The target is a DUF327 domain-containing protein from unclassified Bacillota, and the sequence used here may be one domain of it. The site is mostly helical, with small and hydrophobic side chains in the middle and charged ones toward the edges. The binder is a helical miniprotein of 92 residues.

Target sequence: MSMKVGRRRAEPGTVTTGRGTAWRGQARSTAFQDELRVRQAELQAETERTIADVDAAAARLRAELSLEALREYKEAIRQAVSAALARMYAVQAETGFGRGGRRRLLFVVRTIDAKLEEMTRMLLARERDNLALVARLDEIRGLLLDLYQ

Starting binder: SDEARRALRLARAELADVLYNVVIAFEELESIDEELEDEVHQFVYEYIRVEQEARRATSDEERRRVVRLIRALVEDGERLLEKIKEARRRQR

The structures and binding effects described here, however plausible, are computed predictions and not measurements.

Step 1 makes Y20F and E51I in the starting design. Binder Y20, on helix 1, lies against target R78, V81 and V109 and hydrogen-bonds to D113, while binder E51, on helix 2, grazes target Q79. When binding is evaluated, the pair is predicted to hurt it. The binder shifts and its I51 meets target E46. F20 keeps the ring contacts but has no hydroxyl to offer target D113, a plausible source of the loss. The starting design stays.

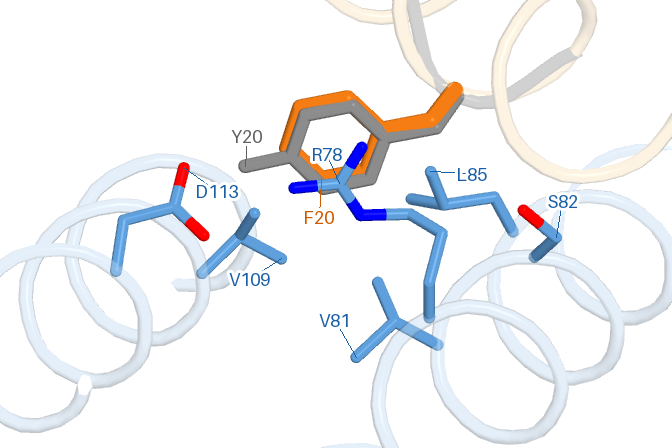
Y20F near target R78, V81, V109 and D113, with the old side chain in gray, the new one in orange and target residues in blue. The close-ups each come from a single predicted structure, whose polar contacts are dashed; the discussion ignores those that don't recur across predictions.

Step 2 combines L19S on helix 1 with Y47F on helix 2. Both old residues rest against target S82, and Y47 also reaches target A86. Relative to the best design so far, the pair is predicted to be very detrimental to binding. S19 hardly reaches target S82, and F47 keeps S82 but loses A86. Thinner packing over these small target residues probably matters, though neither edit is tested alone.

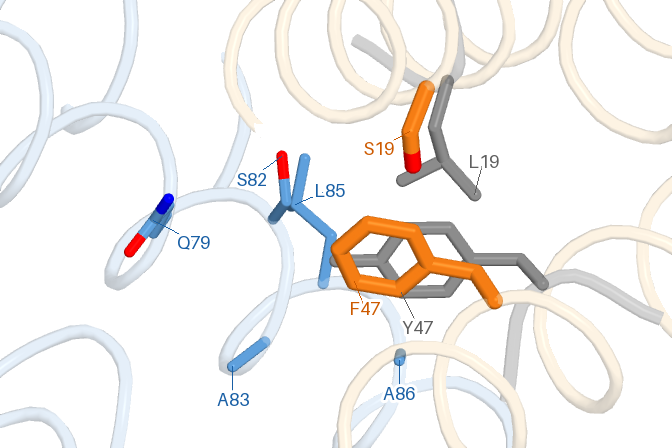
L19S and Y47F with target S82, L85 and A86.

Step 3 introduces V44Y and I48Y on helix 2. Both old side chains touch target A86, and V44 also meets target Y89. These edits greatly weaken predicted affinity. The model cannot place the variant reliably, so there are no new contacts to read. One possibility is that two large rings do not fit where the helices approach closely.

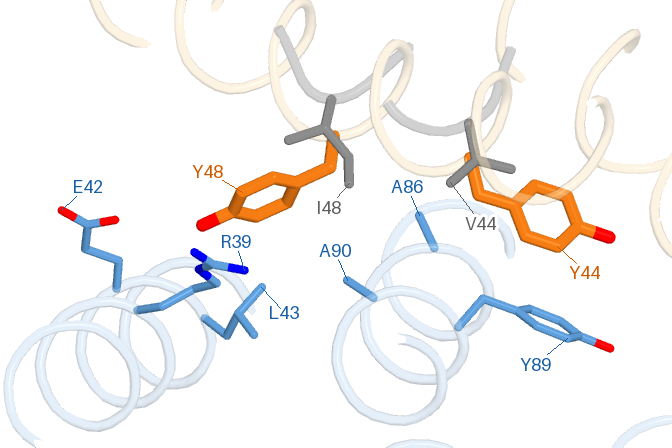
V44Y and I48Y with target L43, A86, Y89 and A90.

Step 4 tries A13V and V67T. Binder A13, on helix 1, touches target E75, whereas V67, on helix 3, has no lasting contact with the target. Evaluation predicts that the pair neither helps nor hurts binding, and it is not kept. V13 still touches target E75 and T67 finds no partner, which suggests that both positions tolerate a modest change.

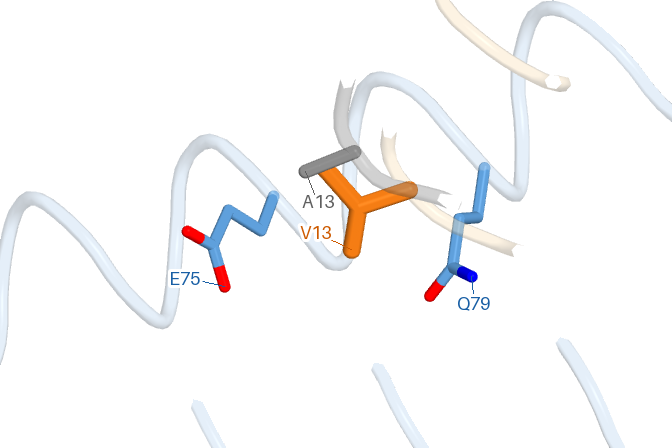
A13V beside target E75 and Q79.

Step 5 pairs E30H, in a binder loop, with E51F. The old glutamates only brush target R99 and Q79, respectively. The pair is expected to be about neutral for binding, and the starting design remains the best design so far. H30 has no steady partner, while F51 settles against target E46 and binder Q52 against target E42. Extra contact at this edge apparently need not bring a net gain.

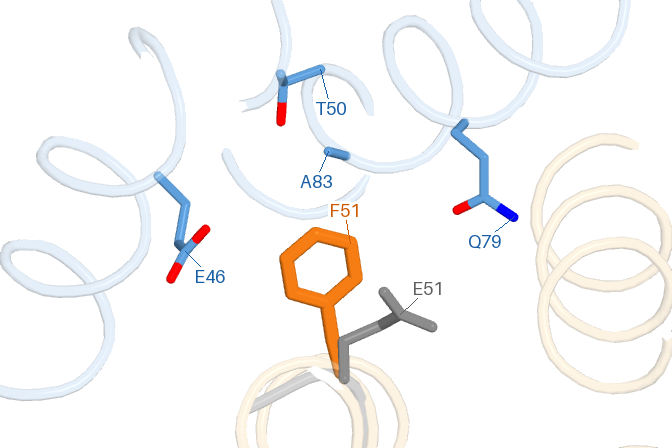
E51F among target E46, T50, Q79 and A83.

Step 6 returns to Y20F, now with E51Y. The residues replaced are again the tyrosine bonded to target D113 and the glutamate near target Q79. This combination sharply lowers computed affinity. F20 loses target R78 as well as D113, while Y51 lies against target L43 and A83 and hydrogen-bonds to T50. Only position 51 differs from step 1, so the tyrosine there seems to deepen the loss, perhaps by drawing the binder into a position that suits helix 1 less well.

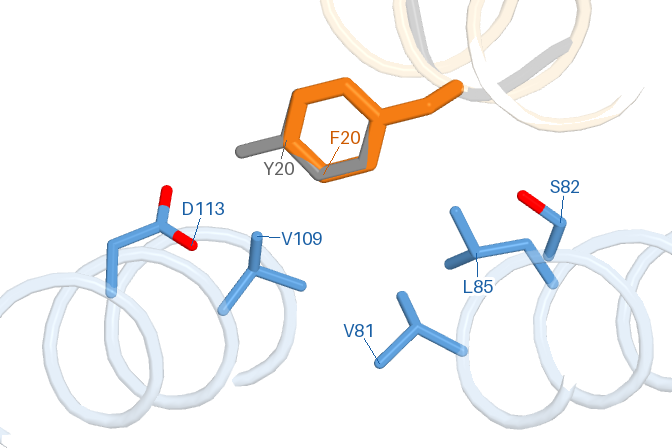
Y20F with target V81, L85, V109 and D113.

Step 7 makes L19S and H41M. Binder L19 covers target S82, and H41, on helix 2, leans on target Y89. On evaluation, the edits hurt predicted binding badly. M41 still meets target Y89, but S19 again nearly loses S82. Two large setbacks now share L19S, which suggests that the bulk of the leucine is needed.

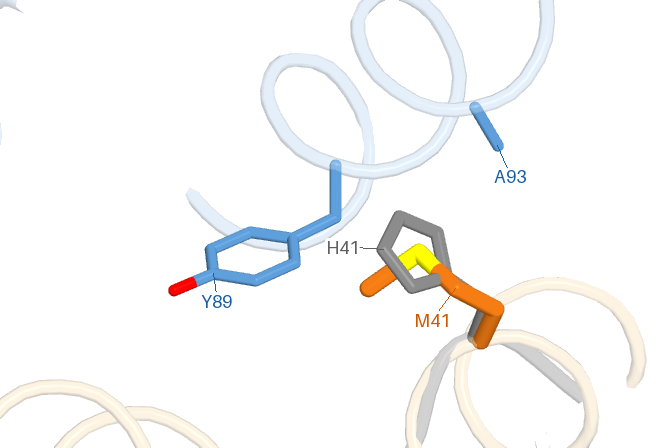
H41M beside target Y89 and A93.

Step 8 places A16G and E28P in helix 1. Binder A16 nestles against target R78 and Q79 and makes a backbone hydrogen bond to S82, while binder E28 forms a salt bridge with target R110. The pair is predicted to be strongly detrimental to binding. The binder adopts a different pose, with G16 only skimming target R78 and P28 only skimming R110. Glycine and proline both tend to destabilize helices, which may compound the lost contacts.

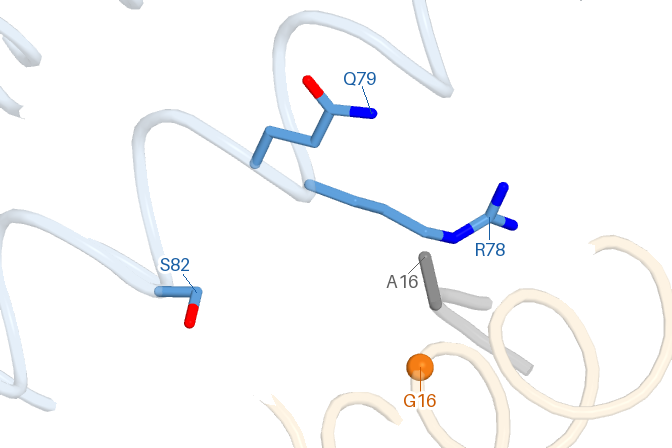
A16G with target R78, Q79 and S82.

Step 9 tests A13G and A16M, replacing the alanine against target E75 and the one against target R78, Q79 and S82. These edits leave modelled affinity far weaker. G13 loses its contact, and M16 lies on target R78 and V81, both of which binder Y20 no longer touches. The long methionine appears to displace its neighbor.

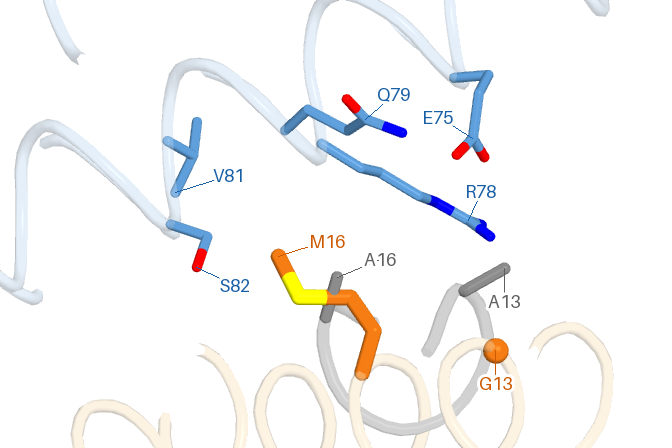
A13G and A16M with target E75, R78 and V81.

Step 10 makes R12G and A16R. Binder R12 has a backbone hydrogen bond to target Q79, which A16 also touches from one helical turn away. Binding is evaluated and predicted to suffer greatly. G12 has no steady contact, and R16 keeps the backbone bond to target S82 but loses the packing against R78 and Q79. Position 16 seems to suit alanine better than smaller or larger residues, although each replacement comes with a second edit.

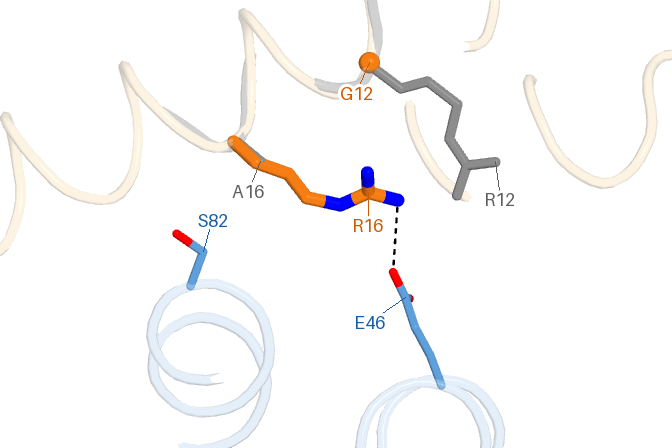
R12G and A16R with target E46 and S82.

Step 11 changes two neighbors with L19H and Y20G. Between them, the old residues contact target R78, V81, S82, V109 and D113. Against the best design so far, the pair is expected to be highly detrimental to binding. No dependable pose emerges. Removing the ring and making its neighbor more polar probably strips helix 1 of a central anchor.

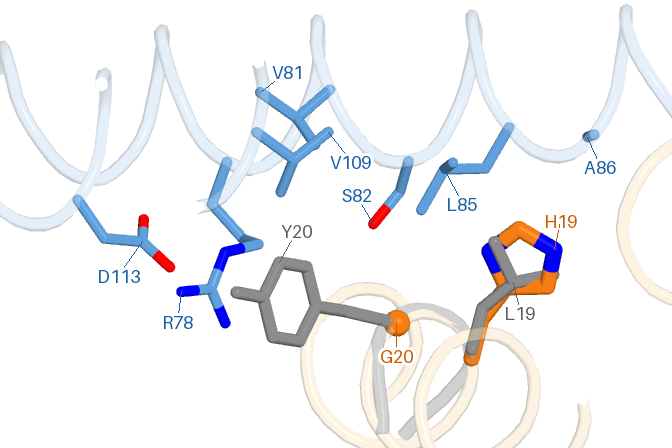
L19H and Y20G laid onto the earlier pose, with target R78, V81, S82, V109 and D113.

Step 12 introduces E27L and H41L. Binder E27, on helix 1, hydrogen-bonds to target Y89, lies against R102 and L106, and forms a salt bridge with R102. Binder H41 rests on target Y89. The edits improve predicted affinity, and both are carried forward in the new best design so far. L27 sits among target F97, R102, L105 and L106, with a backbone hydrogen bond to R102, and L41 touches target A93 as well as Y89. As the binder shifts, its I24 gains target L85 and V109, though its V23 leaves Y89. This largely nonpolar patch probably prefers leucine to polar groups that must shed water to enter it, but the two edits cannot be credited separately.

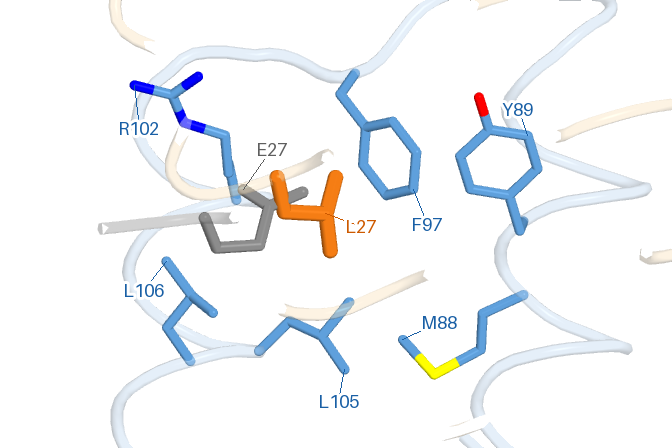
E27L among target Y89, F97, R102, L105 and L106.

Step 13 makes E34W and E37K on helix 2, where the old glutamates lightly touch target R24 and Y89, respectively. Evaluation predicts that the pair helps binding, so both edits join E27L and H41L. K37 makes a backbone hydrogen bond to target Y89, lies against A93 and hydrogen-bonds to the backbone of A93. W34 has no steady target contact. The contacts point to the lysine, although removing two negative charges could also contribute.

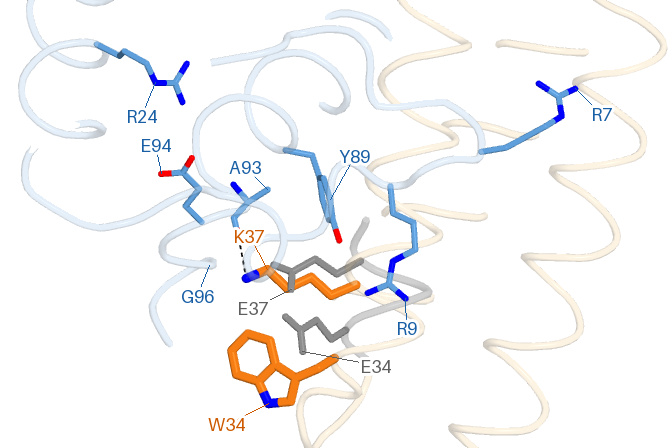
E34W and E37K with target R24, Y89, A93 and E94.

Step 14 tries L27K and R55K. Binder L27 now touches target F97, R102 and L105, while binder R55, on helix 2, forms a salt bridge with target E46 close to the like-charged R49. Relative to the best design so far, the pair is predicted to be severely detrimental, and it is dropped. K27 touches target Y89 and F97 but loses R102 and L105, and K55 trades target E46 for D53. A positive charge probably fits poorly in a nonpolar patch beside target R102, and the exchanged salt bridge may add to the cost.

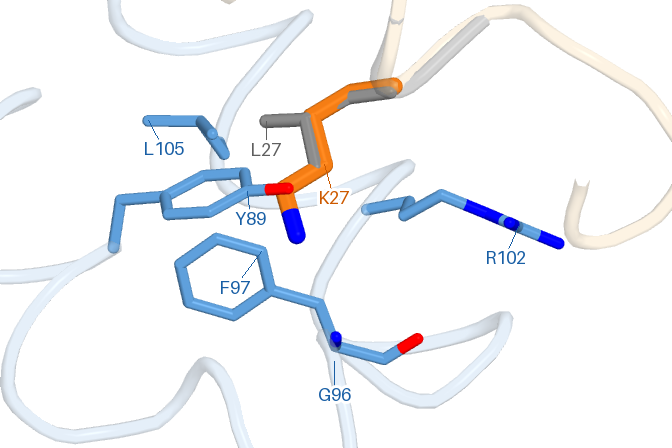
L27K with target Y89, F97, R102 and L105.

Step 15 combines R9L and I48R. Binder R9, on helix 1, forms a salt bridge with target E75, and I48 touches target A86. These edits leave computed affinity about as it is and are not kept. L9 has no steady partner, R48 still meets target A86, and the shifted binder gains contacts with target F97 and A90. The salt bridge seems dispensable in this setting. Position 48 apparently accepts a long, flexible side chain, so the trouble in step 3 may lie with rigid rings or with position 44.

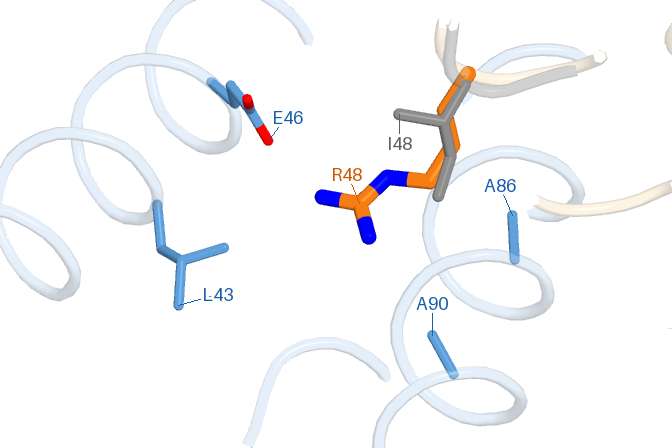
I48R with target L43, E46, A86 and A90.

Step 16 makes K37I and R55Q. Binder K37 hydrogen-bonds to target Y89 and A93, and binder R55 pairs with target E46. When evaluated, the edits are predicted to hurt binding greatly, and neither is retained. I37 only grazes its former partners, while Q55 leaves target E46 to hydrogen-bond with R49. Either loss could be responsible, though both variants that give up the arginine and its bridge to E46 fare much worse.

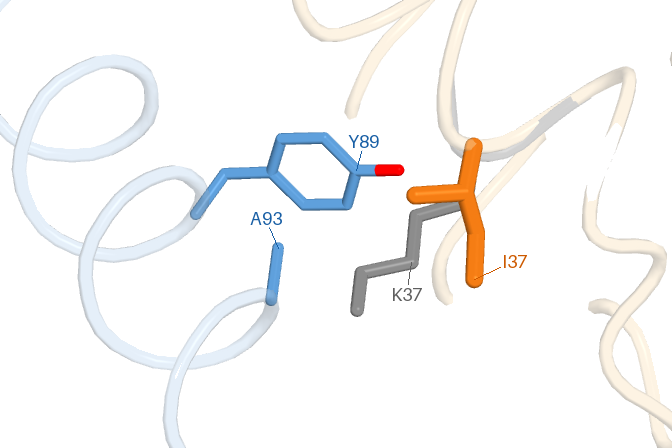
K37I beside target Y89 and A93.

The best design overall comes from step 13 and carries E27L, E34W, E37K and H41L. It is predicted to bind better than the start, and its interface is modelled with confidence.

Final binder: SDEARRALRLARAELADVLYNVVIAFLELESIDWELKDEVLQFVYEYIRVEQEARRATSDEERRRVVRLIRALVEDGERLLEKIKEARRRQR

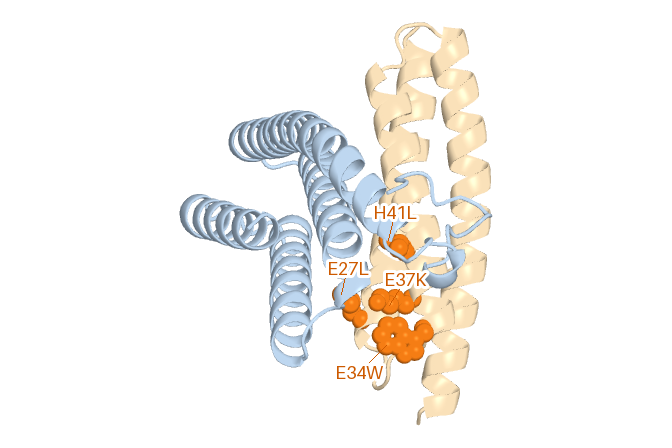
The final complex, with the target in pale blue, the binder in pale orange and the side chains that differ from the start as orange spheres.

The predictions favor a binder that lays two helices closely against this site. On helix 1, they favor alanine at 16 against target R78 and Q79, leucine at 19 over target S82, and tyrosine at 20 with its hydroxyl reaching target D113. Nonpolar side chains at binder positions 24, 27 and 41 suit the surface formed by target L85, Y89, A93, F97, L105 and L106. On helix 2, the predictions also favor lysine at 37 near the backbone of target A93, a compact residue at 44, and arginine at 55 facing target E46. Because the edits come in pairs, these assignments remain inferences.

Binder positions 9, 30, 48 and 67 each accept at least one substitution with little predicted effect, and position 13 accepts valine. The changes to avoid are glycine or proline along the contact face of helix 1, long side chains at 16, polar residues at 19, loss of the hydroxyl at 20, a positive charge at 27, and large rings at 44 and 48 together.